Student: What is the target, and where does the binder sit?

Tutor: It is an ArpU family transcriptional regulator from Lactobacillus mulieris. The site spans helices and a loop near the end of the chain. The complexes are models, so structures and outcomes alike are predicted, not measured.

Student: Here is the target sequence: MLNKVQTVANTKYFIKKILPSIAWRSGVGTLDQLALPKLNLLRFKDYERIDKCQRIIIAVNCTLNGLTNKPKKPYKTILVNTCLNGLSETESAQKVGYSSSRHRELKKEALIEFATLFKANQEKEGIKPVIDLTCIQIKEKD

And the starting minibinder, our first incumbent: DSEEDEELLAEAFEIFFFHSEEYSRSDAQEMYNYFLNNFDFSSEGGPALRILLSLLKDILKEREED

The predicted pose of the binder on its target:
């Protein structure tokens, strides 16, 4: 019973405001590396804070590579285009072959799938506490 | 000011994500209640607040089973 509108907003906020700092702390040179099929990351397991950032980056990489990515649902491509490679929404829509309106809806679907997969991938990496972008357990006051 | 609130929420996220082991269950509960009662979900800081509260809730859940 996730709230789709909130999940989209939370995931956008994470990618734009939280992820870049974590990526730089982990030793990733550019954000476009996050979507590579194999992440080229030198691990610093003895440095607890760096290691935790690296585990998040691994979870992000697994999430991006696990996204649905086929012509009718090019979720990975849309997120890589607009969130990691800096393409405008118009440029990305042209590249994937959709109207701006359809691209916008596909991106919302992609962000929701990202949030779901990212939760599972953090658990797989042993990350505690978990960054849960669905925030399903939060009851808003008033 | 919403920009100052977002910065405070981001700072709190940093503290609780990277330093959660330094805080007792009662400390985490106190901070959860503080942020829940003093910040507004409907503002532009809503995502930051939701993410922070969810993080604190995860910390509380882990401590309840200990």
């Amino acid at each position: 019973m996730l709230n789709k509108v909130q999940t989209v907003a939370n995931t956008k906020y994470f990618i734009k405001k939280i992820l870049p700092s974590i990526a730089w702390r982990s030793g990733v040179g550019t954000l476009d590396q996050l979507a590579l099929p194999k992440l080229n990351l030198l691990r610093f397991k003895d440095y607890e804070r760096i290691d935790k950032c690296q585990r998040i980056i691994i979870a992000v990489n697994c999430t991006l590579n696990g996204l649905t990515n086929k012509p009718k649902k090019p979720y990975k491509t849309i997120l890589v285009n607009t969130c990691l490679n800096g393409l405008s929404e118009t440029e990305s829509a042209q590249k994937v072959g959709y109207s701006s309106s359809r691209h916008r809806e596909l991106k919302k679907e992609a962000l929701i799938e990202f949030a779901t997969l990212f939760k599972a991938n953090q658990e797989k990496e042993g990350i505690k506490p978990v960054i849960d972008l669905t925030c399903i357990q939060i009851k808003e006051k008033d | 000011d919403s920009e100052e609130d977002e910065e405070l929420l981001a700072e709190a996220f940093e503290i609780f994500f990277f330093h959660s082991e330094e805080y007792s269950r009662s400390d985490a509960q106190e901070m959860y209640n503080y942020f829940l009662n003093n910040f507004d979900f409907s503002s532009e800081g809503g995502p930051a607040l939701r993410i922070l509260l969810s993080l604190l809730k995860d910390i509380l859940k882990e401590r309840e089973e200990d």

Do the mutations F17W, F41D and P47Y increase binding, decrease it or leave it unchanged?

Tutor: Predicted binding decreases sharply. The binder's Phe17 originally nestles among target Lys52, Ile56, Ile127, Pro129 and Ile131, while its Phe41 covers Ile138 and Pro47 meets Ala9 and Tyr13. Tryptophan may be too bulky, but this candidate has no reliable pose to inspect.

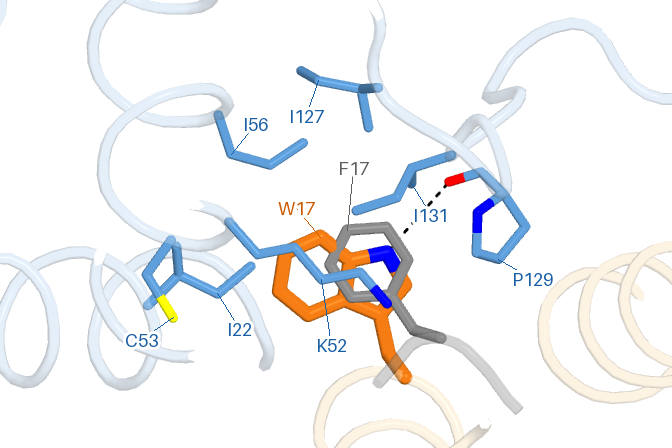
F17W near target Lys52, Ile56 and Ile131, with the old side chain gray, the new one orange and target residues blue. In every panel, a dashed line is a polar contact in that particular model; a bond that most other predictions lack is treated as absent in the text.

Student: Do F18D, E44D and L55F strengthen or weaken the complex?

Tutor: They are predicted to strengthen it, and all three carry forward. Binder Phe18 lay against target Arg49, Lys52 and Cys53; Asp18 forms a salt bridge with Arg25, suiting that positive neighborhood. Binder Leu55 touched only target Pro129, whereas the larger Phe55 also reaches Val130 and Ile131. Position 44 makes no lasting contact either way. No mutation's share is isolated.

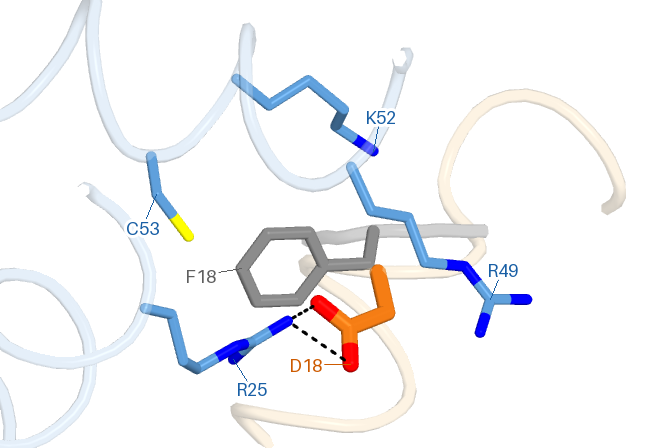
F18D beside target Arg25, Arg49 and Lys52.

Student: What is the expected effect of A10L, P47A and S54N?

Tutor: Little change is expected, so the incumbent stays. Binder Ala10 grazed target Tyr13, and Leu10 reaches Ile18, while Ala47 keeps Tyr13 but loses Ala9. Binder Asn54 trades serine's packing against target Cys135 and Ile138 for hydrogen bonds to the backbone of Asp132 and Thr134. Gains and losses may cancel.

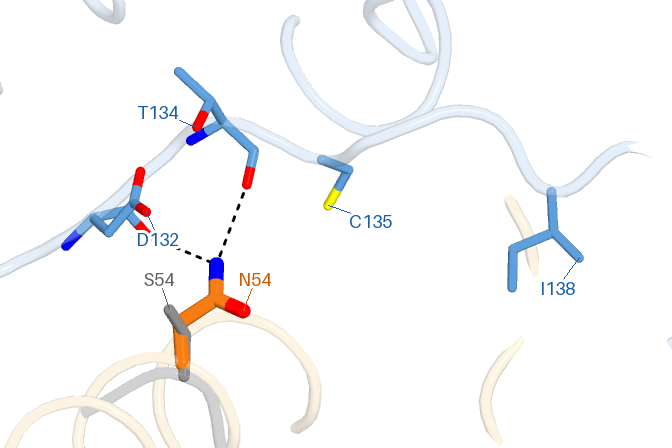
S54N near target Asp132, Thr134 and Cys135.

Student: Should the candidate with E21S, R50W and S54Y bind worse than the incumbent?

Tutor: Yes, far worse in the prediction. Binder Ser21 replaces a like-charge encounter with target Glu48 by a hydrogen bond. However, Trp50 gives up arginine's salt bridge to target Glu140 and hydrogen bond to Asn10, bonding to Gln6 instead, and Tyr54 only skims the target loop. Two large rings may fit poorly here.

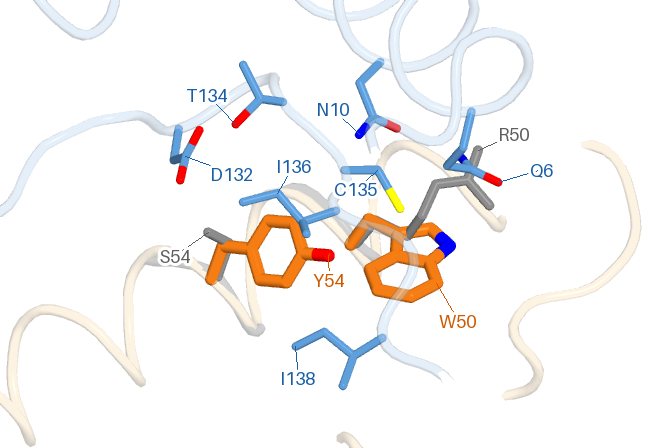
R50W and S54Y near target Gln6, Asn10 and Cys135.

Student: Are E14R, F17H and I59V bad news for binding?

Tutor: Very bad news, by prediction, with no dependable pose. Binder Glu14 paired with target Arg25, which arginine could repel. Histidine is more polar than the binder's Phe17, and valine shortens Ile59, which rested on target Pro129.

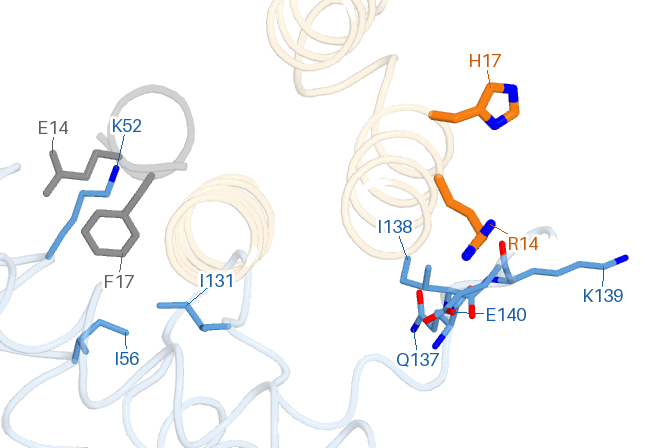
F17H and E14R, overlaid on the incumbent's pose, with target Lys52, Ile56 and Ile131.

Student: How would you classify binding with F41M and P47A?

Tutor: As decreased, in the model. Binder Met41 loses phenylalanine's hold on target Ile138 and Glu140, and the binder's Arg50 loses its salt bridge. Ala47 keeps proline's partners and adds target Asn10, so the missing ring seems the likelier cause.

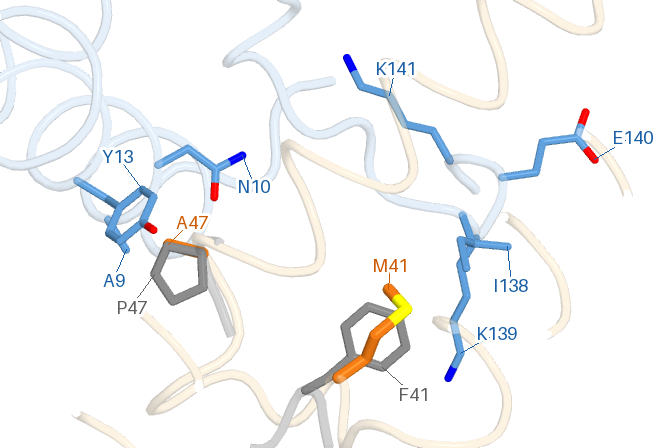
P47A and F41M near target Tyr13, Ile138 and Glu140.

Student: Is the complex stronger or weaker with F13M and F55W?

Tutor: Much weaker, as computed. Binder Met13 keeps target Ile18 and gains Tyr13 but loses Ile131, which the binder's Phe17 also releases. Binder Trp55, despite its size, loses target Val130. The phenylalanines probably fit this hydrophobic patch more closely.

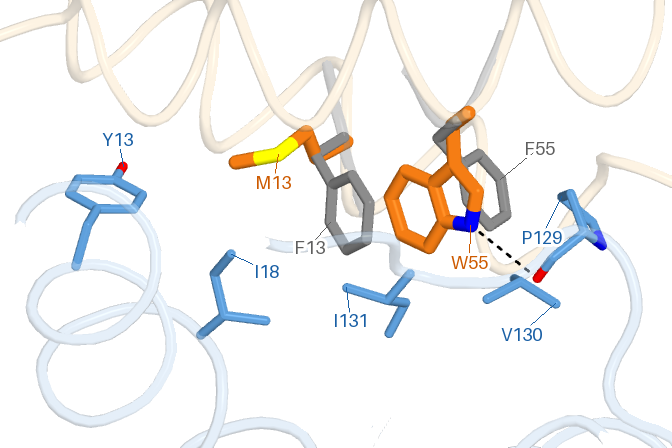
F55W and F13M near target Ile18, Val130 and Ile131.

Student: What should I expect from E6D and F17L?

Tutor: Expect greatly diminished binding. Binder Glu6 leaned on target Tyr13, and aspartate has less reach. Leucine keeps position 17 hydrophobic but lacks the flat ring that met target Ile56 and Ile131. Without a trustworthy pose, both explanations are tentative.

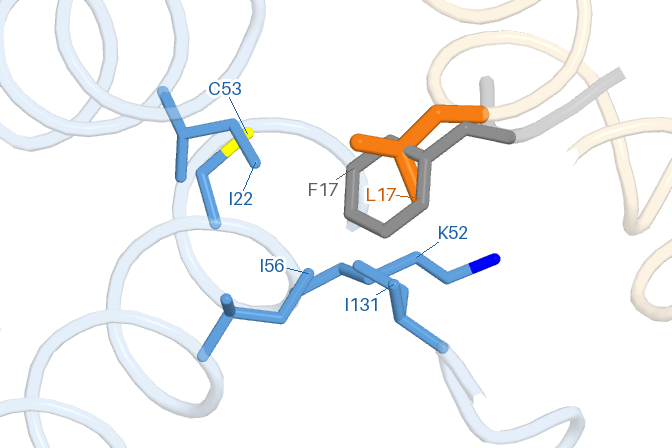
F17L near target Lys52, Ile56 and Ile131.

Student: Would A10D with H19F fall below the incumbent?

Tutor: Yes, predicted binding is far worse, and the binder's placement is uncertain. Phenylalanine cannot reproduce the hydrogen bond from binder His19 to target Arg49, and Asp10 may bring an unpaired charge near target Tyr13.

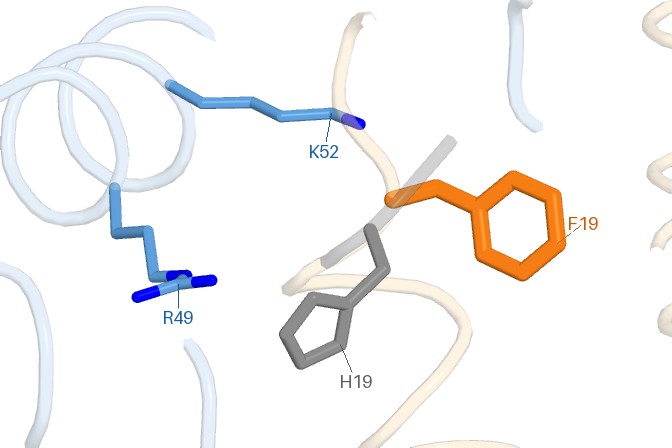
H19F beside target Arg49 and Lys52.

Student: Are P47M and L53F good or bad news?

Tutor: Very bad news in the model, which finds no convincing pose. Binder Pro47 sat against target Ala9 and Tyr13, and Leu53 against Ile138. Both replacements are larger and might crowd those surfaces.

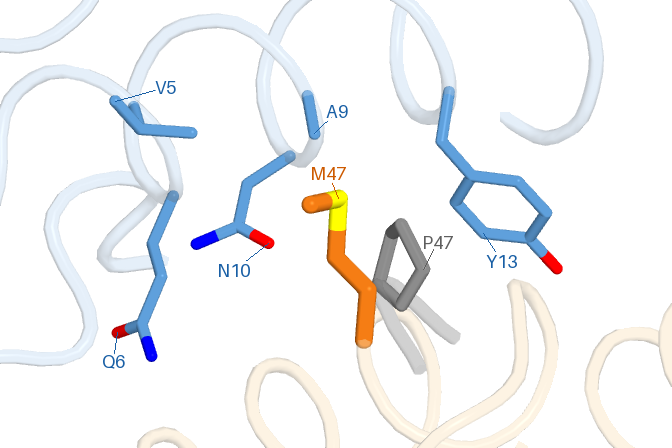
P47M, overlaid on the incumbent's pose, near target Ala9 and Tyr13.

Student: Is binding increased, decreased or unchanged by A10I and I51F?

Tutor: Greatly decreased, by prediction. Binder Ile10 reaches target Ile18. Binder Phe51 loses isoleucine's contact with Ile18 but adds Phe14, Ile131 and Ile136, while a few contacts elsewhere slip. The added packing doesn't explain the drop; the ring may strain the fit.

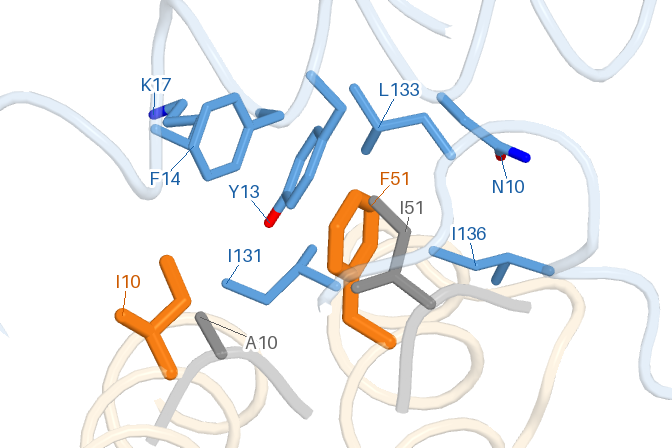
I51F and A10I near target Tyr13, Phe14 and Leu133.

Student: Do F17Y, E21F and A48M strengthen or weaken the complex?

Tutor: They are predicted to weaken it greatly, leaving no credible pose. Binder Tyr17 could push a hydroxyl toward the target's isoleucines. Phe21 puts a ring in place of glutamate near target Glu48, and Met48 adds bulk where alanine met target Tyr13.

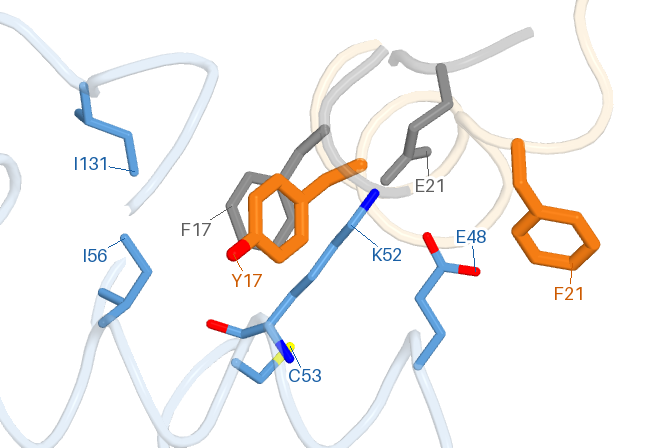
F17Y and E21F near target Glu48, Lys52 and Ile56.

Student: What effect is expected from F13W, E21F and A48L?

Tutor: Sharply diminished binding is expected, and the pose is unresolved. Binder Phe13 fitted against target Ile18 and Ile131, where tryptophan may lack room. This candidate shares Phe21 and a larger residue 48 with the previous one, so blame is hard to assign.

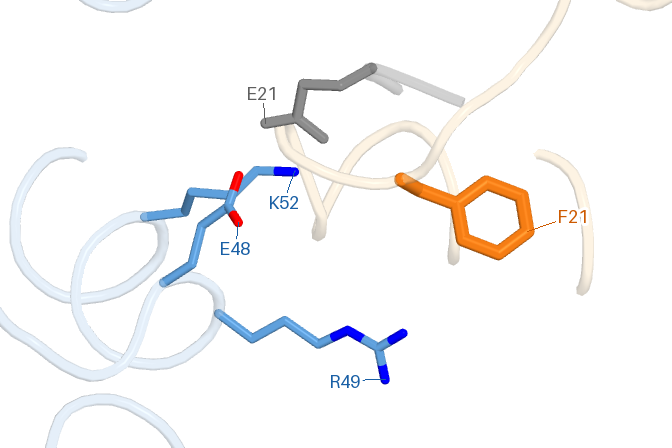
E21F, overlaid on the incumbent's pose, near target Glu48, Arg49 and Lys52.

Student: Should A10L with A48V bind worse than the incumbent?

Tutor: No, it is predicted to bind better and becomes the incumbent. Binder Val48 rests on target Tyr13 as alanine did, perhaps filling the space more snugly. Leu10 lightly brushes target Tyr13, Lys17 and Ile18, and the binder's Phe17 gains Ile22. Neither mutation appears alone, so the credit stays with the pair.

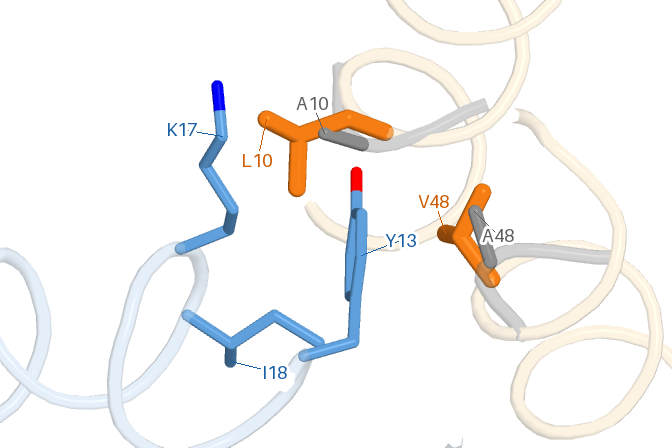
A10L and A48V near target Tyr13, Lys17 and Ile18.

Student: Are R50S, S54N and E62D bad news?

Tutor: Neither good nor bad, by prediction, so the incumbent stands. Binder Ser50 loses the salt bridge to target Glu140 but keeps the hydrogen bond to Asn10. Asn54 again bonds to the target's loop backbone, possibly compensating, and the shorter Asp62 loosens its contact with target Lys128.

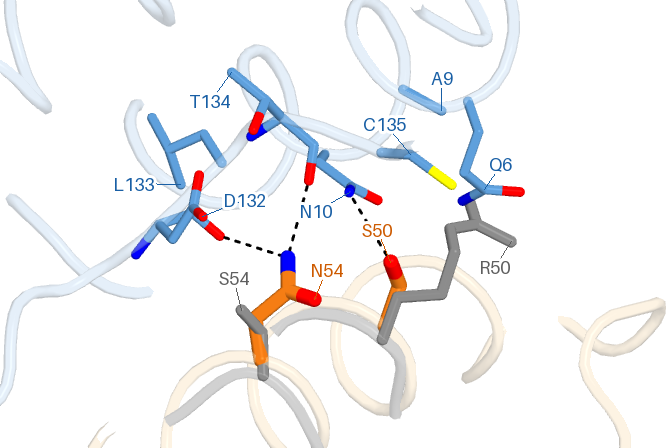
R50S and S54N near target Asn10, Asp132 and Thr134.

Student: How would you classify binding with F17Q, E21D and L53F?

Tutor: Strongly decreased, as modeled, without a reliable pose. Polar glutamine replaces the binder's ring amid target Ile22, Ile56 and Ile131. Shortening binder Glu21 may break the salt bridge it now makes with target Lys52, and Phe53 might crowd Ile138.

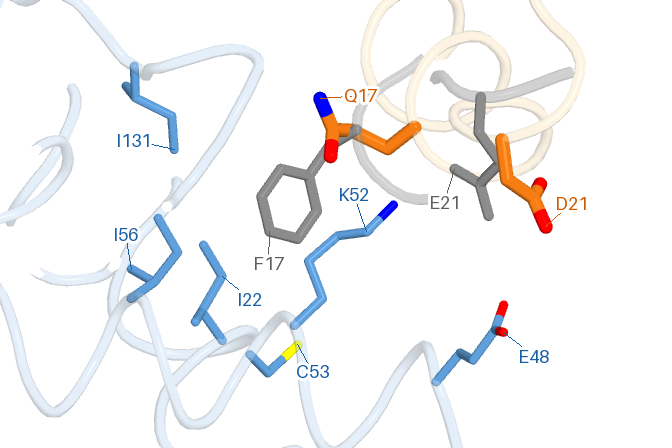
F17Q and E21D, overlaid on the incumbent's pose, near target Ile22, Lys52 and Ile56.

Student: Which design is best overall?

Tutor: The incumbent carrying A10L, F18D, E44D, A48V and L55F, which has a confidently modeled interface and is predicted to bind better than the start: DSEEDEELLLEAFEIFFDHSEEYSRSDAQEMYNYFLNNFDFSSDGGPVLRILLSFLKDILKEREED

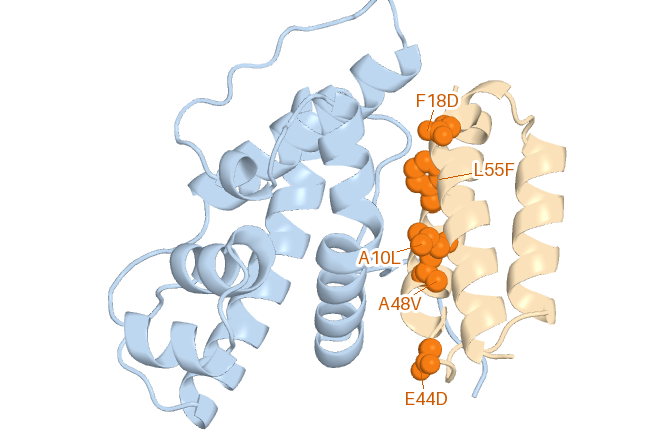
The final complex, with the target pale blue, the binder pale orange and changed side chains as orange spheres.

Student: What does this target want from a binder?

Tutor: The predictions favor phenylalanines at binder positions 13, 17 and 55 around target Ile131, with Ile51 nearby and Phe41 over Ile138. Every candidate replacing Phe17 loses its pose, though always with other mutations present. They also favor binder Asp18 facing target Arg25, His19 bonding to Arg49, and moderate hydrophobic side chains, Leu10 and Val48, near target Tyr13.

Binder positions 50 and 54 tolerate polar alternatives in the combinations seen. The models argue against large rings there, or at 21, 51 and 53, and against enlarging the core phenylalanines to tryptophan. Since mutations come in groups, these preferences remain inferences.